Scientist: The target is flagellar assembly factor FliW from a Syntrophomonadaceae bacterium: MIIKTARFGELDVGEQDIVEFNPGLLGFEKLTRYILMDIAEIPDFKWLQSIDEPNLAFLLVDPFTIKKSYCVELSDDVVNKLEIKEPEQVLVYTIVTVPKSGFKNATTNLVGPLIINWLRKKGKQIIFERDSNSIRYPLISNDSRKLNYGG

The starting minibinder is: SPDKFRFTAFKQRIYALKGALQMDEKQRVNVIESLFRRENANDPEILEEVVKLARTLSPAGLRQIIEYAERLGPEELKNSGELLELLRRLAQ

Co-folded model of the target and the binder:
């Protein structure tokens, strides 16, 4: 089917590529249909584009590349809801917020990861709190930001 | 089991590689490159080599990479040098 998007124009989306979040992400619970899109030259990041709302897309990152000690555990309810049979069916992403000050100050929500069964095309945002996790965890360390200062 | 569905950086890397066996070439190459990107971010020549090697790596070669990575464990997998040498050998 053809969908309209504000960021990517018209896209031809196969039914097999649609990931269903039922309910949708926090704050967007009625928007349940998404596609996961690669970003050329930036493989750690993906777009999660709403099928039904052209202006809604979430920037996602692999949290394990951001924080080495990151850990998430899936409850039996989540495993059953998403029809997960094997762990290699699971994708884990967290939402990135890029402020007006630019990407150097971007953060990701380590408390609310997205869990996706890529085989069954089912996803869920869960709440998983651990000690040092943060809703606004920086993508770039303070030391790296200091070294990049000058532009 | 709770441990089966507990994801850490090490387990996620292993599961991503296992999933790559079912992915197309572009996705598979991206997953393989990600193993080297953090430690080699400032060495684009190594990353270019990895991309080239990943394109020639067979499914059997990828299975051997997975087996080797599992044996190394989380502490030794942080050092990509041994994994790179294995990739060079298997992608010949």
């Amino acid at each position: 089917m053809i969908i309209k998007t504000a960021r990517f124009g018209e896209l031809d989306v196969g039914e097999q590529d649609i990931v269903e979040f039922n309910p949708g992400l926090l704050g967007f619970e009625k928007l349940t249909r998404y596609i996961l899109m690669d970003i050329a030259e930036i493989p750690d990041f993906k777009w999660l584009q709403s099928i039904d709302e052209p202006n809604l897309a979430f920037l996602l990152v692999d949290p394990f590349t951001i924080k080495k000690s990151y850990c998430v555990e899936l409850s039996d309810d989540v495993v059953n809801k998403l029809e997960i049979k094997e762990p290699e069916q699971v994708l884990v992403y967290t939402i990135v917020t890029v402020p007006k000050s630019g990407f150097k100050n971007a953060t990701t929500n380590l408390v609310g990861p997205l869990i996706i069964n890529w085989l069954r095309k089912k996803g869920k945002q869960i709440i998983f709190e651990r000690d040092s996790n943060s809703i606004r965890y920086p993508l770039i360390s303070n030391d790296s930001r200091k070294l990049n200062y000058g532009g | 089991s709770p441990d089966k569905f507990r994801f850490t950086a090490f387990k996620q890397r292993i599961y991503a590689l296992k999933g790559a066996l079912q992915m197309d070439e572009k996705q598979r190459v991206n997953v393989i490159e990600s193993l080297f990107r953090r430690e080699n971010a400032n060495d684009p020549e190594i990353l270019e080599e990895v991309v080239k090697l990943a394109r020639t790596l067979s499914p059997a070669g990828l299975r051997q990479i997975i087996e080797y990575a599992e044996r190394l464990g989380p502490e030794e997998l942080k050092n990509s040098g041994e994994l790179l040498e294995l990739l060079r050998r298997l992608a010949q």

Every structure and outcome here is a computer prediction, with no lab measurement. What does T8L/Y15M do?

Colleague: Binder T8, in a loop, grazes target F64, Y70 and C71, while Y15 in helix 1 rests on target P87 and E88. Computed binding goes down sharply, and no reliable complex emerges. Losing the tyrosine ring may matter, but either change could be responsible.

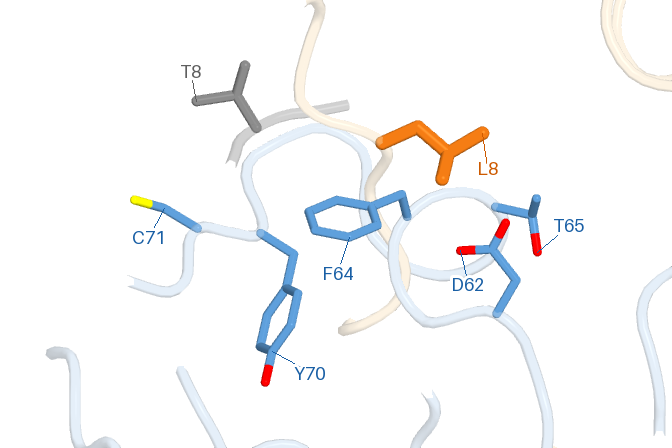
T8L is overlaid on the parent's pose, with the old side chain gray, the new one orange and target D62, F64, T65, Y70 and C71 blue. In every panel, a dashed line is a polar contact in that particular model; the description keeps to bonds found in a majority of the models.

Scientist: And R6H/R38M?

Colleague: Both are binder loop positions. R6 lies against target C71 and forms a salt bridge with E73, whereas R38 has no stable partner. Predicted binding is about the same, so the parent stays. H6 only skims the target and M38 meets target K68, possibly offsetting the lost bridge.

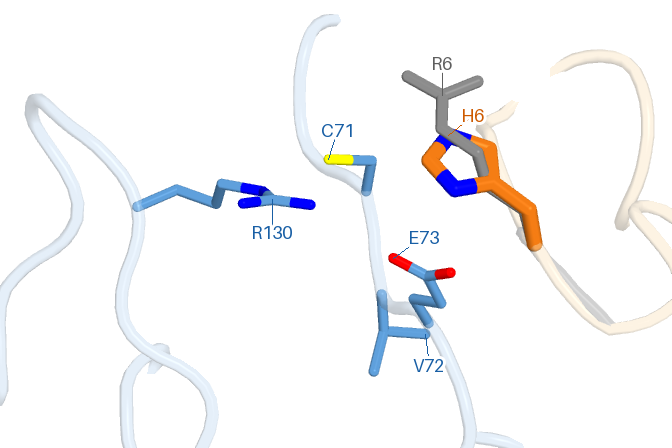
R6H is shown with target C71, V72, E73 and R130.

Scientist: What about F5V/R37H?

Colleague: Binder loop residue F5 makes a backbone hydrogen bond with target L74 and nestles among L74, V79, I84, E86 and P87. R37, in helix 2, touches target P43. This mutant is a far poorer predicted binder, with no trustworthy placement. Valine is probably too small for that largely hydrophobic patch.

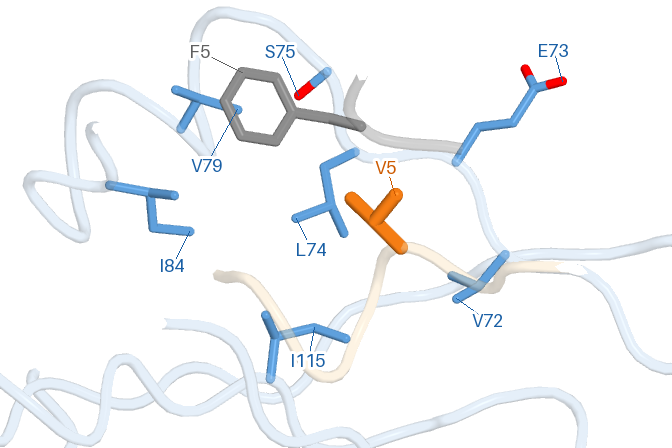
F5V is overlaid on the parent's pose beside target V72, E73, L74, S75, V79, I84 and I115.

Scientist: How does F7L/A9W fare?

Colleague: Binder loop residue F7 pairs its backbone with target V72 and contacts V72, L74, P87 and V90. A9, in helix 1, touches target F64. Computed binding goes down. W9 reaches target F64 and K68, but L7 loses target P87 and V90, suggesting that leucine cannot span the ring's site.

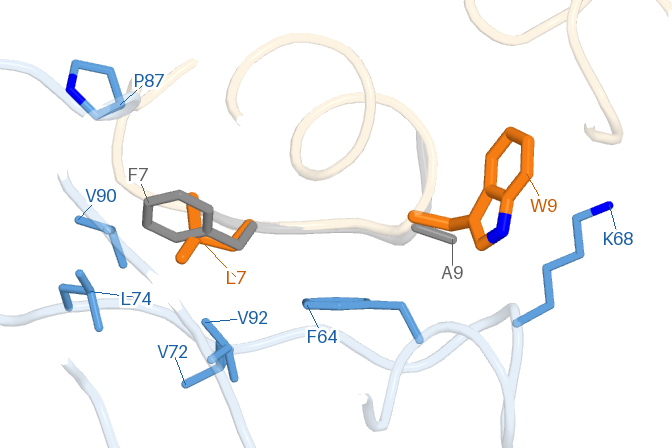
F7L/A9W is shown with target F64, K68, V72, L74, P87, V90 and V92.

Scientist: And F5M/G19D?

Colleague: F5 occupies the patch around target L74, and G19 in helix 1 brushes target E88 and W118. The mutant is predicted to bind much more weakly, and its placement is uncertain. Methionine may fit less well than a flat ring, or aspartate may repel target E88.

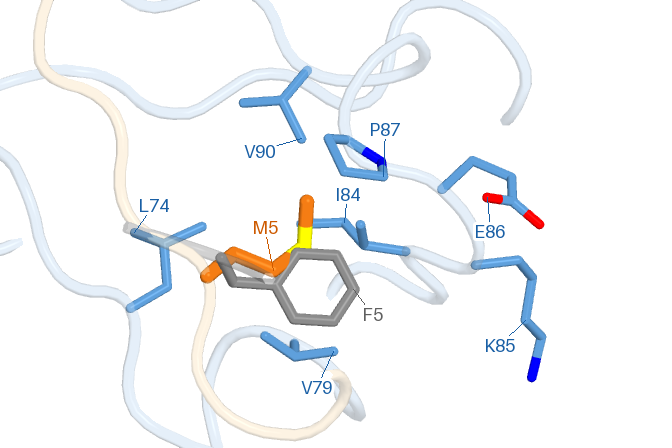
F5M appears among target L74, V79, I84, K85, E86, P87 and V90.

Scientist: What happens with R6Y/F7M?

Colleague: R6 pairs with target E73, and F7 lies against the target's V72 patch. Computed binding falls steeply, leaving no dependable pose. Since an earlier mutant tolerates histidine at position 6, I suspect the loss of F7, though tyrosine could contribute.

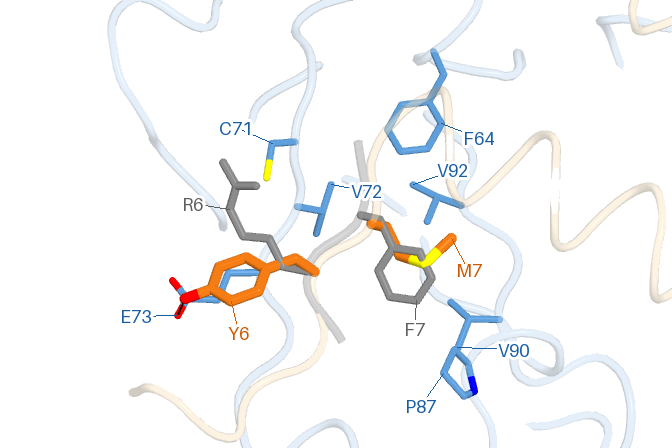
R6Y/F7M is shown with target F64, C71, V72, E73, P87, V90 and V92.

Scientist: And F5L/T8G?

Colleague: F5 sits against target L74, V79 and I84, with T8 lightly touching target F64. This is a much poorer predicted binder, without a credible complex. Hydrophobicity alone may be insufficient at position 5, and glycine may loosen the loop.

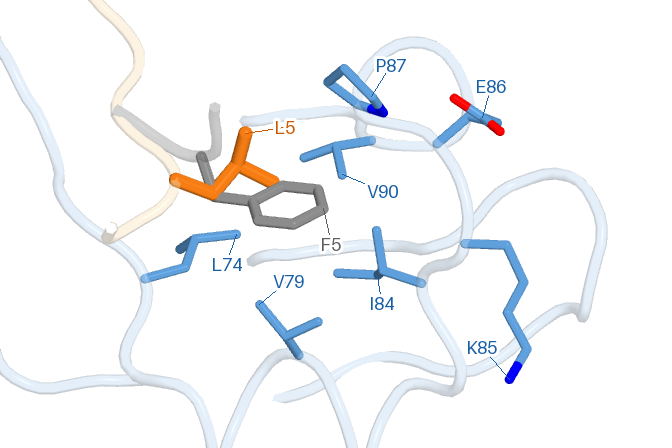
F5L appears among target L74, V79, I84, K85, E86, P87 and V90.

Scientist: What does I65V/K78A do?

Colleague: Neither binder I65 in helix 4 nor K78 in helix 5 has a lasting target contact. Computed binding goes up, and this becomes the parent. The new residues also stay off the target. Elsewhere, binder Q27 and N30 gain hydrogen bonds to target D38 and K46, respectively, and binder E33 replaces R37 against target P43. The helices may settle differently, but neither change can be credited alone.

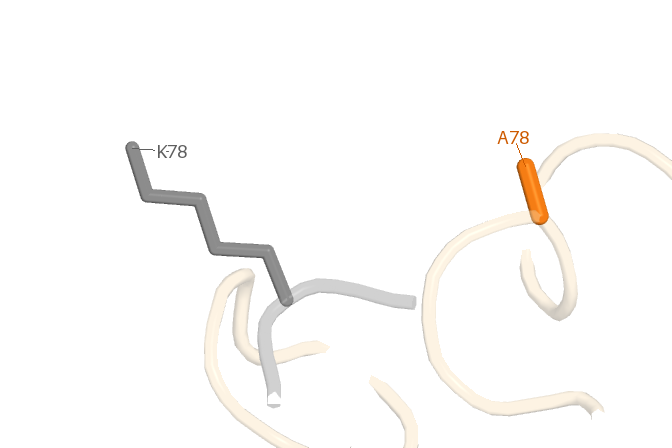
K78A is shown with the earlier binder overlaid on the mutant's pose and no target residue near enough to draw.

Scientist: How about T8Q/R71H?

Colleague: T8 grazes target F64, Y70 and C71, and in this parent R71, in helix 4, forms a salt bridge with target E41. Predicted binding is far weaker. That bridge disappears, Q8 skims only target F64 and Y70, and binder A9 and E33 lose their contacts. Both the lost charge pair and a shifted loop could contribute.

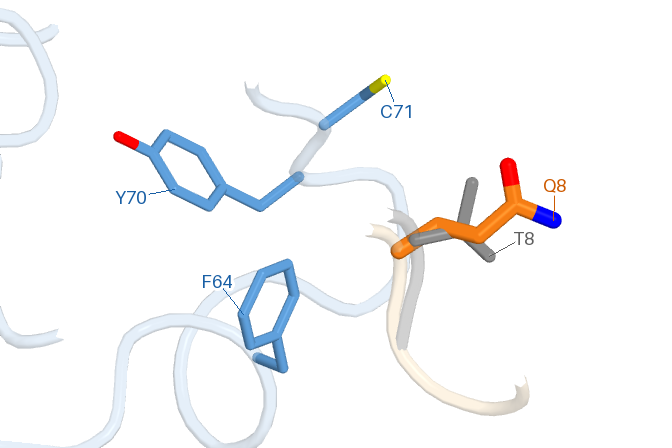
T8Q is shown beside target F64, Y70 and C71.

Scientist: And T8M/Y15I?

Colleague: T8 lies near target F64, and Y15 covers target P87 and E88. Computed binding drops heavily, with no reliable pose. Aromatic rings often stack well on proline, which isoleucine may not reproduce, although position 8 again complicates the reading.

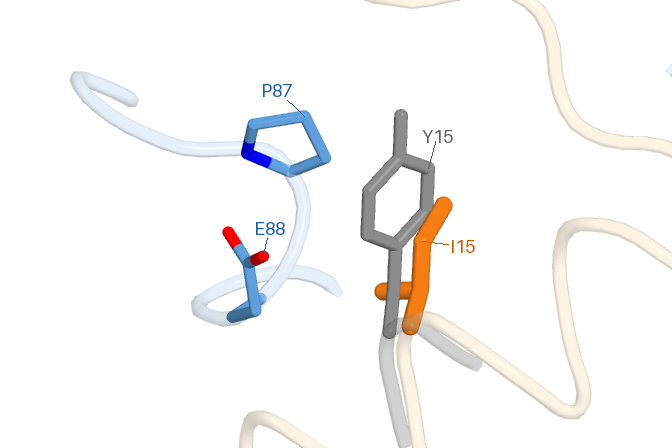
Y15I is shown beside target P87 and E88.

Scientist: What about G19A/R38F?

Colleague: G19 brushes target E88 and W118. In this parent, R38 forms salt bridges with target D44 and D62 and touches T65. Predicted binding holds level, and the parent is kept. A19 fits more closely against target E88 and W118, while F38 has no stable partner. Binder R13 picks up target D62, perhaps compensating.

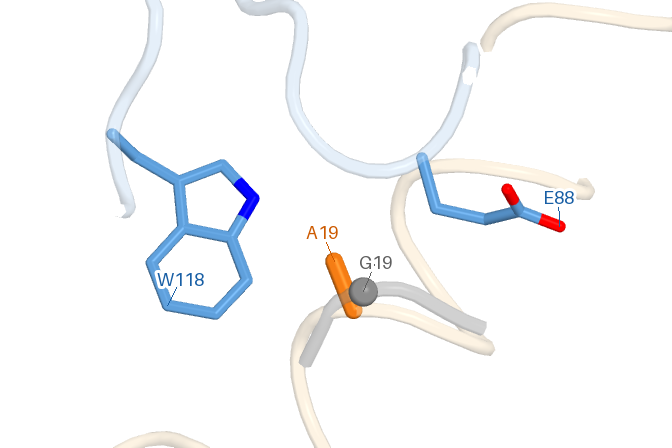
G19A is shown beside target E88 and W118.

Scientist: And F7L/Y15F?

Colleague: F7 here contacts target F64, V72, L74, P87 and V90, and Y15 rests on target P87 and E88. The result is a far poorer predicted binder. F15 retains both partners, but L7 keeps only the backbone bond to target V72. That points to lost packing at position 7, without excluding a role for the tyrosine hydroxyl.

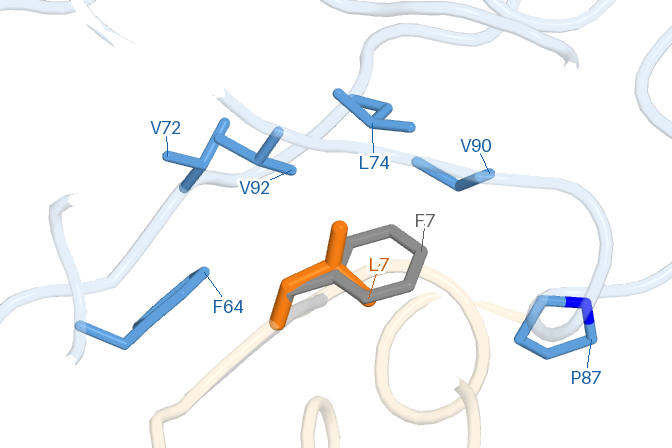
F7L appears among target F64, V72, L74, P87, V90 and V92.

Scientist: How does E33I/E39S fare?

Colleague: Binder E33, in helix 2, touches target P43, and loop residue E39 forms a salt bridge with target K68. Computed binding hardly moves, so neither change is kept. I33 still meets the proline, S39 only grazes the lysine, and binder N30 and Y68 lose contacts. The bridge seems dispensable here, unless isoleucine compensates.

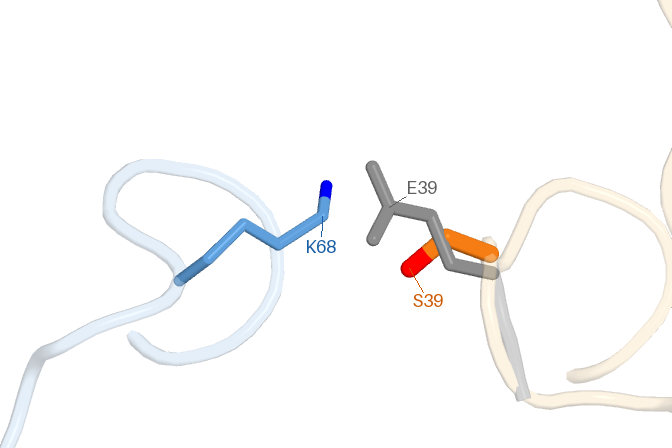
E39S is shown beside target K68.

Scientist: And R6K/M23S?

Colleague: R6 lies against target C71 and E73, and binder loop residue M23 against target W118. The mutant is predicted to bind much more weakly. K6 keeps its partners, but S23 leaves the tryptophan, and contacts with target P43, K46 and D62 are lost elsewhere. Serine is probably too short and polar to cover that ring, though lysine may share the blame.

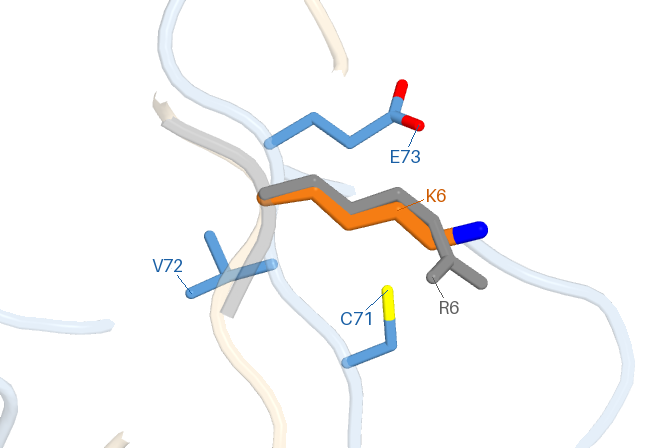
R6K is shown with target C71, V72 and E73.

Scientist: What does E39T/Y68F do?

Colleague: E39 pairs with target K68, while binder Y68, in helix 4, rests on target E41 and P43. Computed binding goes down. Neither new residue holds a contact, and binder Q27, N30 and R71 lose their polar links. Because the mutant carrying E39S holds level, the missing tyrosine hydroxyl is the likelier cause.

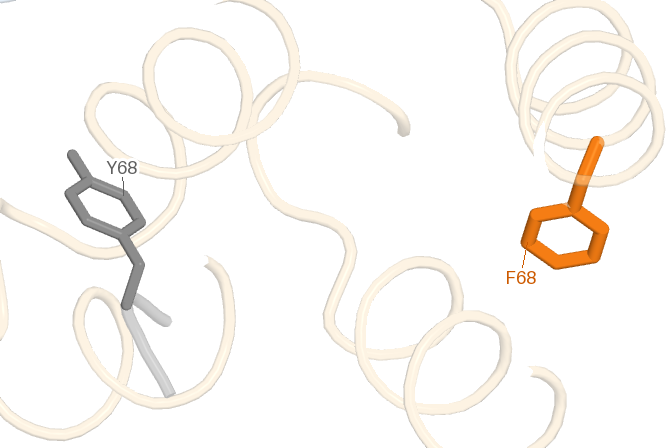
Y68F is shown with the earlier binder overlaid on the mutant's pose and no target residue near enough to draw.

Scientist: And T8I/Q12M?

Colleague: T8 skims target F64, Y70 and C71, and Q12 in helix 1 leans on that same phenylalanine. Predicted binding weakens greatly, and no convincing complex forms. Every mutant replacing T8 fares badly, which its light contacts don't explain. Threonine might shape the loop, but it is never changed alone.

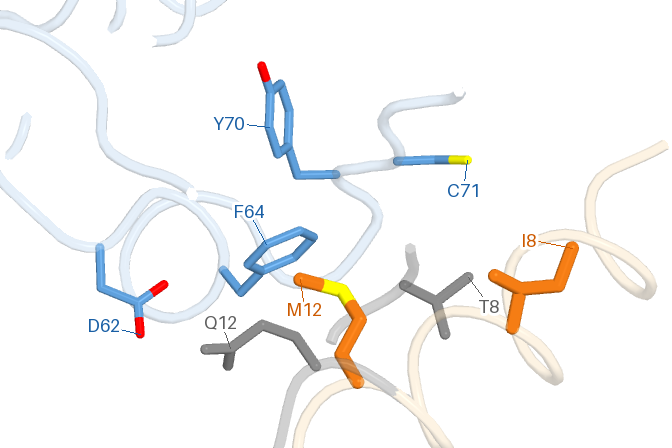
T8I/Q12M is overlaid on the parent's pose beside target D62, F64, Y70 and C71.

Scientist: What about E33M/R38D?

Colleague: E33 touches target P43, while R38 bridges to target D44 and D62 and contacts T65. This mutant is predicted to bind more tightly and becomes the parent. M33 stays on the proline, and D38 has no stable partner. Binder R13 gains a salt bridge with target D62, while binder N30 loses its bond to target K46. Methionine may suit the proline and its acidic surroundings better than glutamate, but the mutant carrying E33I shows no gain, so the cause remains uncertain.

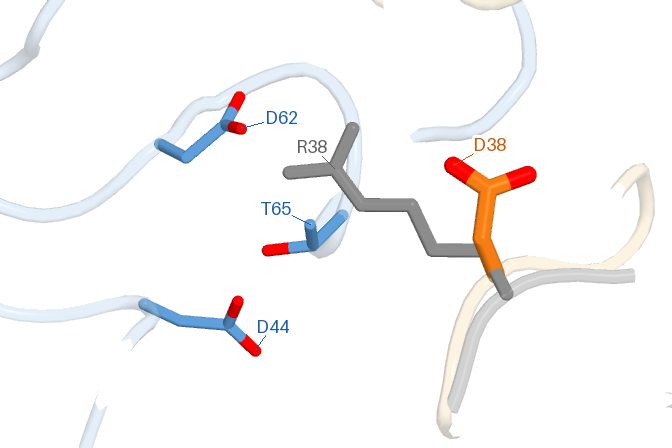
R38D is shown with target D44, D62 and T65.

Scientist: Which design is best overall?

Colleague: The one carrying E33M/R38D/I65V/K78A, a far better predicted binder than the start, with a confidently modelled interface: SPDKFRFTAFKQRIYALKGALQMDEKQRVNVIMSLFRDENANDPEILEEVVKLARTLSPAGLRQVIEYAERLGPEELANSGELLELLRRLAQ

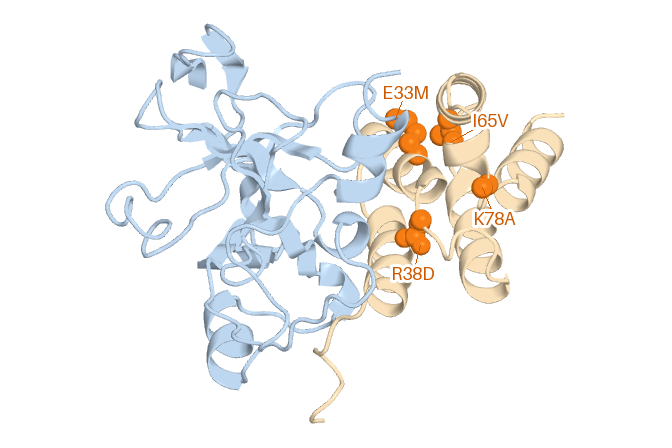
The whole final complex is shown with the target pale blue, the binder pale orange and side chains differing from the start as orange spheres.

Scientist: So what does this target want from a binder?

Colleague: The predictions favor a loop that pairs its backbone with target V72 and L74 and sets two phenylalanines, binder F5 and F7, into the neighboring hydrophobic surface. They also favor keeping binder T8, with Y15 over target P87, A9 and Q12 against target F64, and a long nonpolar side chain such as M23 on target W118. Binder M33 and Y68 cover target P43, while binder R6, R13 and R71 supply positive charges to target E73, D62 and E41, respectively.

Binder positions 33 and 38 look adaptable, and changes away from the interface can improve computed binding. Since all changes come in pairs, individual preferences are inferences, but the predictions argue against replacing T8, shortening M23, removing the Y68 hydroxyl and, above all, putting nonaromatic side chains at binder positions 5 and 7.